The target is a nuclear transport factor 2 family protein from Bacteroidota.

Target sequence: MIKLKRSYINCFAVVMLIFLARCQPAADEPSYNAQNDQAAVQAILSVLDDNDASLDRKLEIWVDDLVHMAPGYPANTDKDALRRHLEEQKTYGYSDMRHEIIELDSYPDLVLMRGRVIGTFYPANQNAPVAFRTNNLFVFRRLEDNSLKIWKVIFNQSGK

Starting nanobody binder, numbered sequentially: DVQLQASGGGSVQAGGSLRLSCVASQNVSSFFAIGWYRQVPGSQRERVALIYWDFEIYAGSVEGRFTISRDNAKNSIYLQMNNLKPEDSAVYYCRADNGESYWGQGTQVTVSS

Backbone model:
């Protein structure tokens, strides 16, 4: 009779002639790939860069349980908080910006994207425009239909 | 609980200069926006000068005459006011924002003709 404790079963190999190693492949091939994900991410970033897009459209590209971390702000953790943040930003001026993908890594549940913004800030009251740049890390959630939405973002200023 | 202490107001003749100071109870770089507002009796407070991130934003009526600056080592911001005009007479308030808004007590600036 073999007395077995979990702590030392792993120290001994006892070979019993029972073969039940079944490795079943997944029923379906993954329906995502890095090229499709890069195109999907680029489309989402284009909404962020579109100054003509409505605030509602800019919020639709996020999941409801989002995390948005901007410098000097508390984290925004829902769409109402993010909406108020974006509305408040308009009181200081507006930005023309372009998000660039630097690195993109695809996973079954998410996409990681390290990006950069190149932009110009136009202060309210006709102050002179100012160039800026940010480093960005995006996490996109892969939804059940394989579409992507922004889940988390953090960024910092990296100069001009 | 953030505290802001404004000082440096006073009386000057037109064309003169004043420098306002605001000391914060925490590092001034921890606010996404920090700067100066002013109010005359019967009017709403108006934005005068602001540091928003690293951007300086001025009201059109003060651009070229006023300069905002910050000193992180002293937890302070300053408003250098040059070429003062009678219409610059107001109570000046410092304000900081980090998701909440905080106001200092006002300091009176009076510019006589």
């Amino acid at each position: 009779m073999i007395k077995l404790k979990r702590s030392y079963i792993n120290c001994f190999a006892v070979v019993m002639l029972i073969f039940l190693a079944r490795c079943q492949p997944a029923a379906d091939e993954p329906s995502y790939n890095a090229q499709n994900d890069q195109a999907a991410v680029q489309a989402i970033l284009s909404v962020l860069d579109d100054n003509d897009a409505s605030l509602d459209r800019k919020l639709e590209i996020w999941v409801d349980d989002l995390v948005h971390m901007a410098p000097g702000y508390p984290a925004n953790t829902d769409k109402d908080a993010l909406r108020r943040h974006l509305e408040e930003q308009k009181t200081y001026g507006y930005s023309d910006m372009r998000h660039e993908i630097i690195e993109l890594d695809s996973y079954p549940d998410l996409v990681l994207m390290r990006g950069r913004v190149i932009g110009t800030f136009y202060p309210a009251n006709q102050n002179a425009p100012v160039a800026f740049r940010t480093n960005n890390l995006f996490v996109f959630r892969r939804l059940e239909d394989n579409s992507l939405k922004i889940w988390k973002v953090i960024f910092n200023q990296s100069g001009k | 609980d953030v505290q802001l202490q404004a000082s440096g107001g006073g009386s000057v003749q037109a064309g003169g200069s004043l420098r306002l100071s605001c000391v914060a109870s925490q590092n001034v770089s921890s606010f996404f926006a920090i700067g100066w507002y002013r109010q005359v009796p019967g009017s709403q407070r108006e934005r005068v000068a602001l540091i928003y991130w690293d951007f300086e934003i001025y009201a059109g009526s003060v651009e070229g005459r006023f300069t905002i600056s910050r000193d992180n080592a002293k937890n302070s911001i300053y408003l250098q006011m040059n070429n003062l005009k009678p219409e610059d007479s107001a109570v000046y308030y410092c304000r900081a924002d980090n998701g909440e808004s905080y106001w200092g007590q006002g300091t009176q600036v009076t510019v006589s003709s």

All structures and binding outcomes here are computed predictions, with no measurements behind them.

## Mutant 1

In the binder's CDR2 loop, Tyr52 lies against target Tyr92 and Phe121, Trp53 covers target Pro71, Phe155 and Gln157, and Asp54 grazes that same Gln157. Might the Tyr52Phe, Trp53Met, Asp54Met mutant be expected to bind more poorly?

Result: No; it is predicted to bind better, and it becomes the parent sequence. Phe52 keeps both partners, Met53 meets target Pro71, Tyr73 and Phe155, and Met54 reaches target Pro71, Phe132 and Gln157. As the pose shifts, binder Phe32 trades target Gly72 for His85 and Gln89, and both it and Met53 gain backbone hydrogen bonds to target Tyr73. Flexible, nonpolar methionines may suit this largely hydrophobic surface, though the three mutations share the credit.

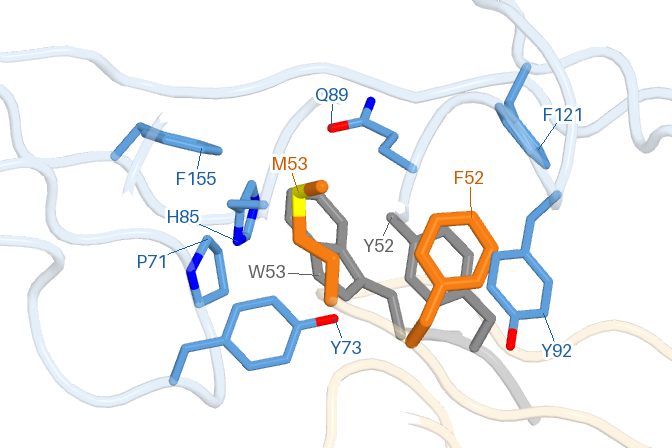
Trp53Met and Tyr52Phe, with old side chains gray, new ones orange and target residues, including Pro71, Tyr73, Tyr92 and Phe121, blue. The close-ups each come from a single predicted structure, whose polar contacts are dashed; only those that persist from model to model count as bonds in the text.

## Mutant 2

Binder Phe32 now contacts target Tyr73, His85, Glu88, Gln89 and Tyr92. Binder Phe52 and Phe55 share target Phe121, while Met53 touches target Pro71, Tyr73 and Phe155. Which is predicted to bind more tightly, the parent sequence or a mutant with Phe32Tyr, Phe52Tyr, Met53Phe and Phe55His?

Result: The parent sequence, by a wide predicted margin. In a shifted pose, Tyr32 hydrogen-bonds to target Glu88 but loses His85, Gln89 and Tyr92, and Phe53 retains only target Pro71. Tyr52 and His55 keep their positions' partners. The new hydrogen bond probably cannot repay the lost packing.

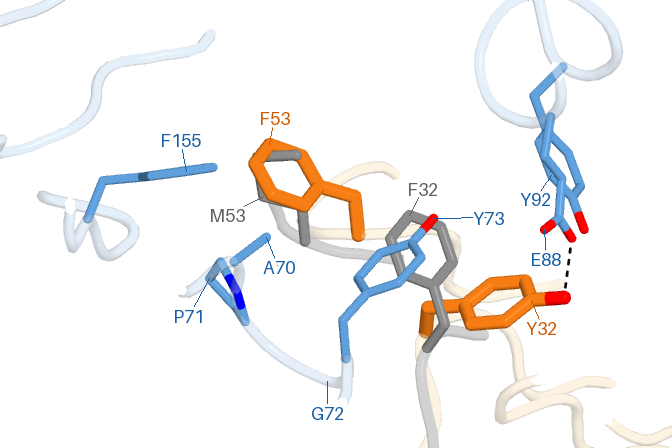
Phe32Tyr and Met53Phe near target Pro71, Tyr73 and Glu88, with the parent overlaid on the new pose.

## Mutant 3

Binder Ser29 skims target Gly72, Tyr73 and Pro74, and binder Asn98 only brushes target Glu88. What affinity change is expected from Ser29Pro with Asn98Arg?

Result: None to speak of is predicted, and the parent sequence stays. Pro29 settles against target Pro74, while Arg98 hardly engages target Glu88 despite their opposite charges. Both positions seem peripheral.

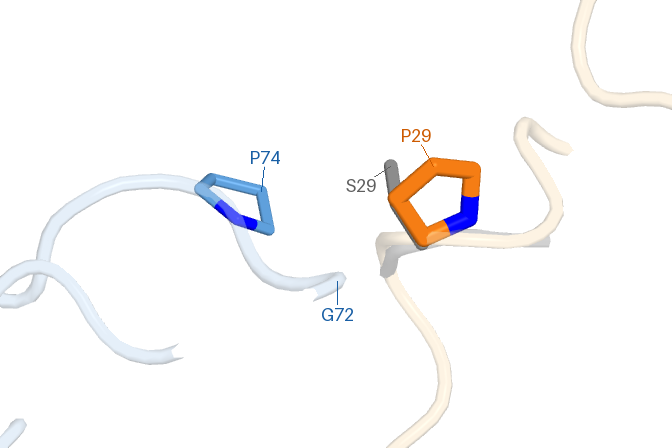
Ser29Pro beside target Gly72 and Pro74.

## Mutant 4

Binder Phe32 and Phe52 both rest on target Tyr92, and binder Asn98 grazes target Glu88. Are Phe32Tyr, Phe52Val and Asn98Arg predicted to make this a weaker binder?

Result: Yes, it is predicted to be far weaker. No reliable pose emerges, so the new contacts are unknown. Valine may be too short to span target Tyr92 and Phe121, and the hydroxyl of Tyr32 may fit poorly.

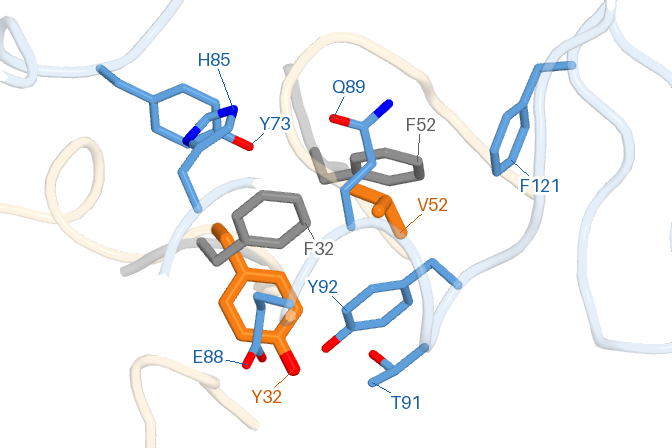
Phe32Tyr and Phe52Val placed on the parent's pose, near target Glu88, Tyr92 and Phe121.

## Mutant 5

Binder Phe55 lies against target Phe121 and Phe132, and binder Ile57 against target Phe121, Pro123 and Asn127. Do Phe55Asp and Ile57Leu affect binding?

Result: They seem to: predicted binding weakens sharply, and the binder cannot be placed with confidence. Burying a carboxylate against two aromatic rings is a likely cost, though leucine's different branching may also matter.

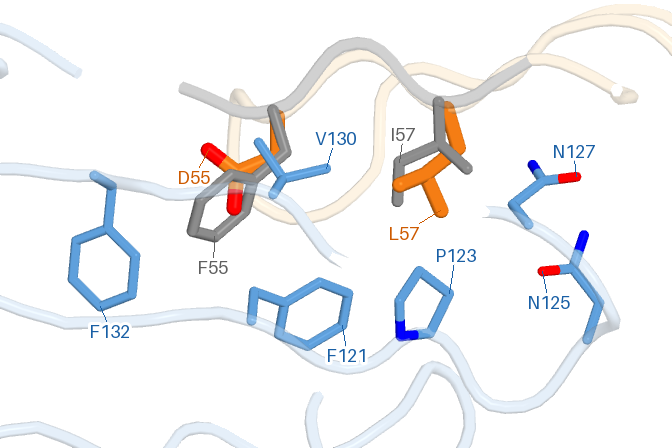
Phe55Asp and Ile57Leu placed on the parent's pose, near target Phe121, Pro123 and Phe132.

## Mutant 6

Binder Phe32 spans target Tyr73 and the helix from His85 to Tyr92. Binder Leu50 touches target Tyr92, and Gly99 makes a backbone hydrogen bond to target Glu88. Would poorer binding be expected from Phe32His, Leu50Phe and Gly99Asp?

Result: Yes, much weaker binding is predicted. His32 hydrogen-bonds to target Glu88 but loses the rest of the helix, while Phe50 still touches target Tyr92. Asp99 has no lasting contact, perhaps because target Glu88 repels it.

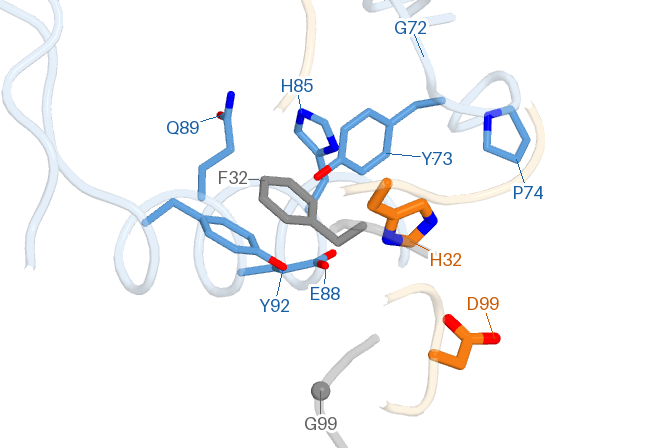
Phe32His and Gly99Asp near target Tyr73, His85, Glu88 and Tyr92.

## Mutant 7

Binder Met53 contacts target Pro71, Tyr73 and Phe155, Phe55 contacts target Phe121 and Phe132, and Ala59 brushes target Asn127. Might Met53Leu, Phe55Leu and Ala59Tyr be expected to weaken binding?

Result: Yes, far poorer binding is expected. Leu55 keeps both aromatic partners, but Leu53 and Tyr59 only skim the target. The pose moves, and binder Phe32 loses target His85, Gln89 and its hydrogen bond to Tyr73. Branched leucine may not reach where methionine does.

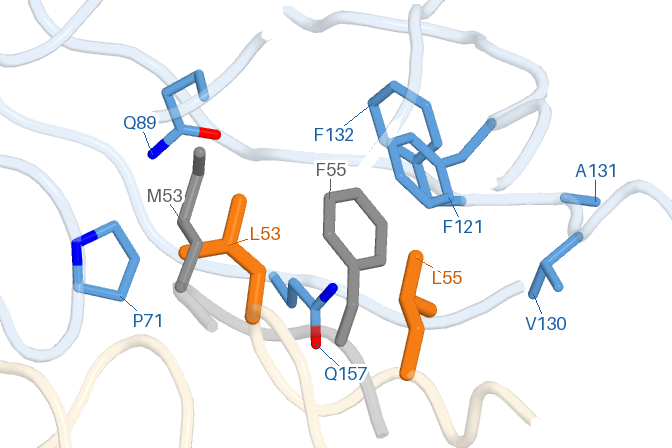
Phe55Leu and Met53Leu near target Pro71, Phe121, Val130 and Phe132.

## Mutant 8

Binder Phe31 grazes target Tyr73, Phe55 sits on target Phe121 and Phe132, and Tyr58 makes a backbone hydrogen bond to target Asn127. Which is expected to bind more tightly, the Phe31Tyr, Phe55Ala, Tyr58Phe mutant or the parent sequence?

Result: The parent sequence is predicted to. Ala55 touches target Phe121 and Val130 but not Phe132, and Tyr31 has no stable contact. Phe58 adds a backbone hydrogen bond to target Asn125, yet the pose shifts and binder Phe32 suffers the same losses as in mutant 7. Removing the ring at binder position 55 plausibly contributes.

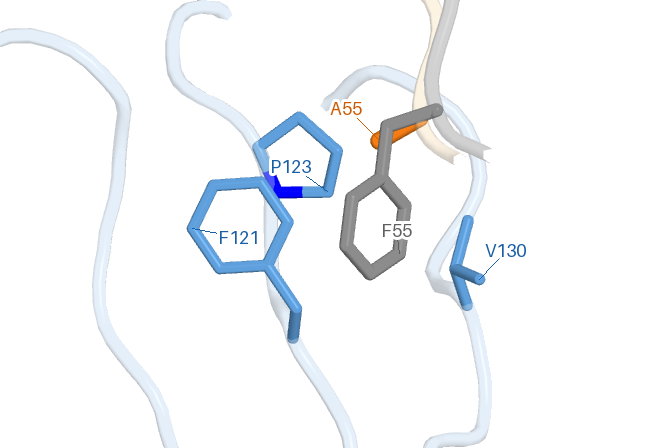
Phe55Ala near target Phe121, Pro123 and Val130, with the parent overlaid on the new pose.

## Mutant 9

Binder Ser29 skims the target loop around Tyr73, and binder Tyr58 has its backbone hydrogen bond to target Asn127. What affinity change is expected from Ser29Asn with Tyr58Gly?

Result: A large decrease is predicted. Asn29 remains marginal, Gly58 loses the hydrogen bond, and binder Phe32 again slips off target His85 and Gln89. Glycine may loosen the backbone that presents this bond.

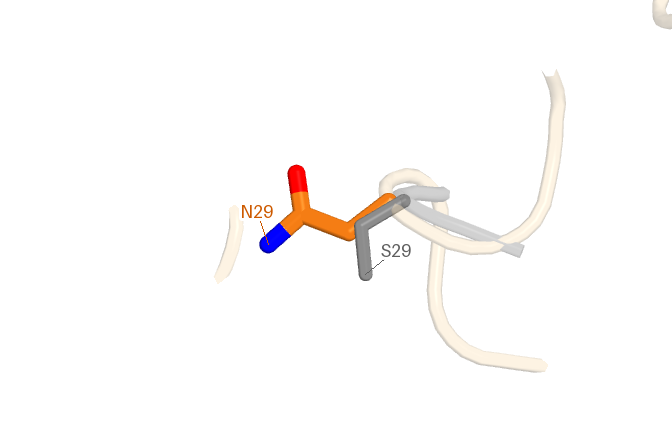
Ser29Asn, with no target residue near enough to draw.

## Mutant 10

Binder Phe32, Leu50 and Phe52 cluster around target Tyr92, while binder Tyr58 hydrogen-bonds to target Asn127. Are Phe32Tyr, Leu50Arg, Phe52Asn and Tyr58His expected to make this a weaker binder?

Result: Yes, it is predicted to be much weaker, with no dependable pose to inspect. Making three neighbours of target Tyr92 more polar probably spoils the hydrophobic cover over its ring.

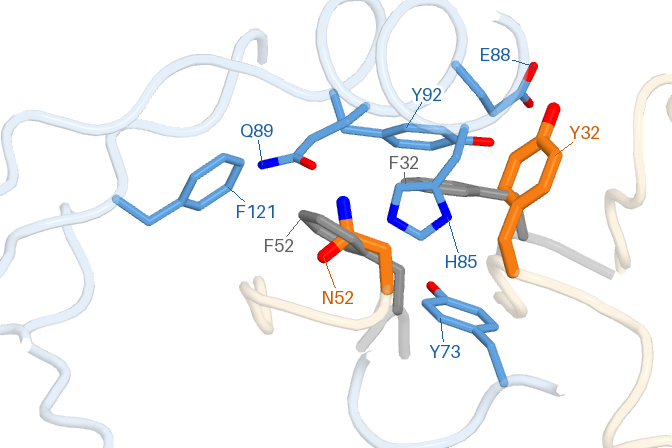
Phe32Tyr and Phe52Asn placed on the parent's pose, near target Tyr73, Tyr92 and Phe121.

## Mutant 11

Binder Ala33 rests against target Tyr92, and binder Asn98 lightly touches target Glu88. Do Ala33Gly and Asn98Arg affect binding?

Result: They seem to: predicted binding improves, and this mutant becomes the parent sequence. Gly33 only grazes target Tyr92 and Arg98 only grazes target Glu88, so their contacts do not explain the gain. Glycine might let CDR1 relax, or arginine might offer distant charge attraction, although Asn98Arg brings no evident benefit in mutant 3.

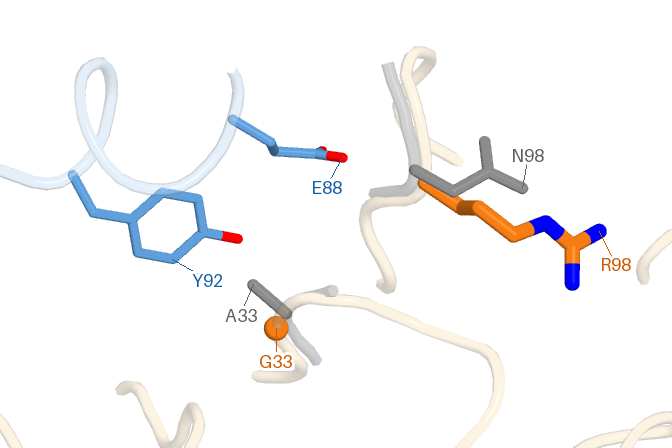
Ala33Gly and Asn98Arg near target Glu88 and Tyr92.

## Mutant 12

Binder Ser29 lies at the edge of the target's Tyr73 loop, and binder Phe32 bridges that loop and the neighbouring helix. Would poorer binding be expected from Ser29Leu with Phe32His?

Result: Yes, weaker binding is predicted. Leu29 gains packing against target Pro74. His32 keeps the backbone hydrogen bond to target Tyr73, but its packing shrinks to His85 and Glu88, and binder Arg47 loses a hydrogen bond to target Asn127. The smaller, more polar ring probably fills the site less well.

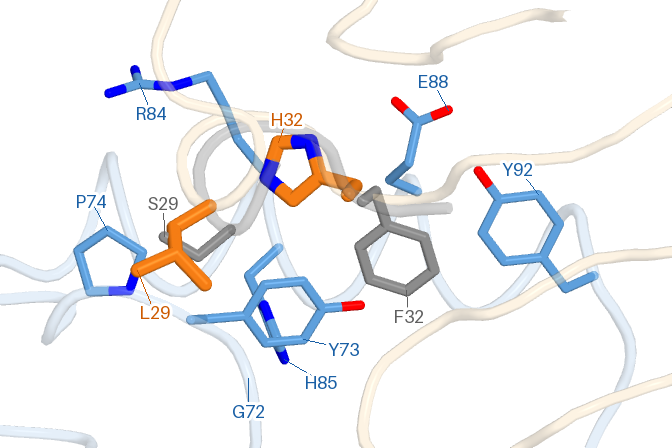
Phe32His and Ser29Leu near target Tyr73, Pro74, His85 and Glu88.

## Mutant 13

Binder Ser29 skims target Pro74, Phe52 touches target Tyr92 and Phe121, Met53 touches target Pro71, Tyr73 and Phe155, and Met54 now meets target Phe132, Thr134 and Gln157. Might Ser29Phe, Phe52Tyr, Met53Trp and Met54Gly be expected to weaken binding?

Result: Yes, far poorer binding is expected, and the pose is uncertain. Two mutations restore starting residues and another removes a packing side chain, which likely undoes the CDR2 fit gained in mutant 1.

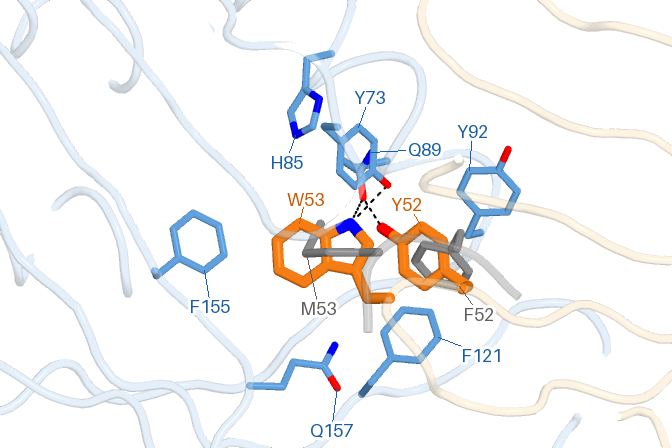
Met53Trp and Phe52Tyr near target Tyr73, Tyr92, Phe121 and Phe155.

## Mutant 14

Binder Val28 and Ile34 make no consistent target contact, while Ser29 skims the target's Tyr73 loop and Ala59 brushes target Asn127. Which is expected to bind more tightly, the parent sequence or a mutant with Val28Ile, Ser29Pro, Ile34Val and Ala59Asp?

Result: The mutant is predicted to, and all four mutations are carried forward. Contacts at these positions are unchanged and offer no explanation. Proline and altered internal packing might steady CDR1, but no single mutation can be credited.

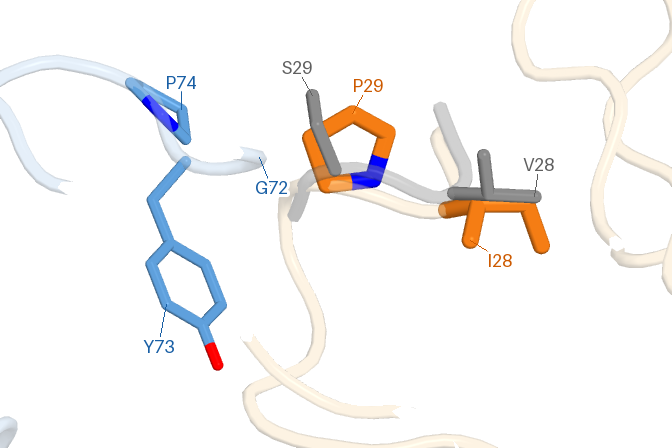
Ser29Pro and Val28Ile near target Gly72, Tyr73 and Pro74.

## Mutant 15

Binder Pro29 grazes the target's Tyr73 loop, Phe32 bridges that loop and the helix, and Met54 lies on target Phe132, Thr134 and Gln157. Binder Glu100 has no stable contact. What affinity change is expected from Pro29Phe, Phe32Tyr, Met54Asp and Glu100Asp?

Result: A steep decrease is predicted, with no trustworthy pose. Added polarity at binder positions 32 and 54, both packing sites, is a plausible cause.

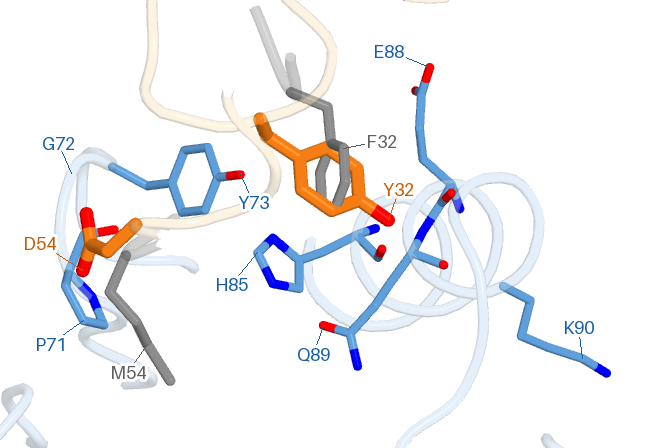
Phe32Tyr and Met54Asp placed on the parent's pose, near target Pro71, Tyr73 and Glu88.

## What does this target want from a binder?

The best design is mutant 14, which has a confidently modelled interface and is predicted to bind far better than the start. It carries Val28Ile, Ser29Pro, Ala33Gly, Ile34Val, Tyr52Phe, Trp53Met, Asp54Met, Ala59Asp and Asn98Arg.

Final sequence: DVQLQASGGGSVQAGGSLRLSCVASQNIPSFFGVGWYRQVPGSQRERVALIFMMFEIYDGSVEGRFTISRDNAKNSIYLQMNNLKPEDSAVYYCRADRGESYWGQGTQVTVSS

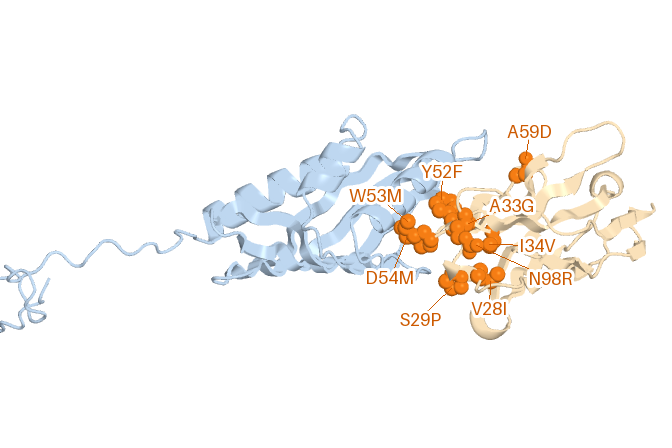
The final complex, with the target pale blue, the binder pale orange and side chains that differ from the start as orange spheres.

The predictions favor a largely nonpolar binding face. In CDR1, they favor phenylalanine at position 32, bridging target Tyr73 and the helix from His85 to Tyr92. In CDR2, they favor Leu50 and Phe52 against target Tyr92, flexible Met53 and Met54 across target Pro71, Phe132, Phe155 and Gln157, and aromatic Phe55 with aliphatic Ile57 around target Phe121. Hydrogen bonds complete the interface: binder Arg47 and Tyr58 engage target Asn127, binder Asp97 engages target Tyr92, and binder Gly99 engages target Glu88.

The predictions disfavor mutants with tyrosine or histidine at binder position 32, small side chains at 52, rings or leucine at 53, aspartate or glycine at 54, any tested replacement of Phe55, or glycine at 58. Because every mutant combines several mutations, these preferences are inferences. Overall, the modelled binding favors keeping the hydrophobic packing intact over trading it for an extra hydrogen bond.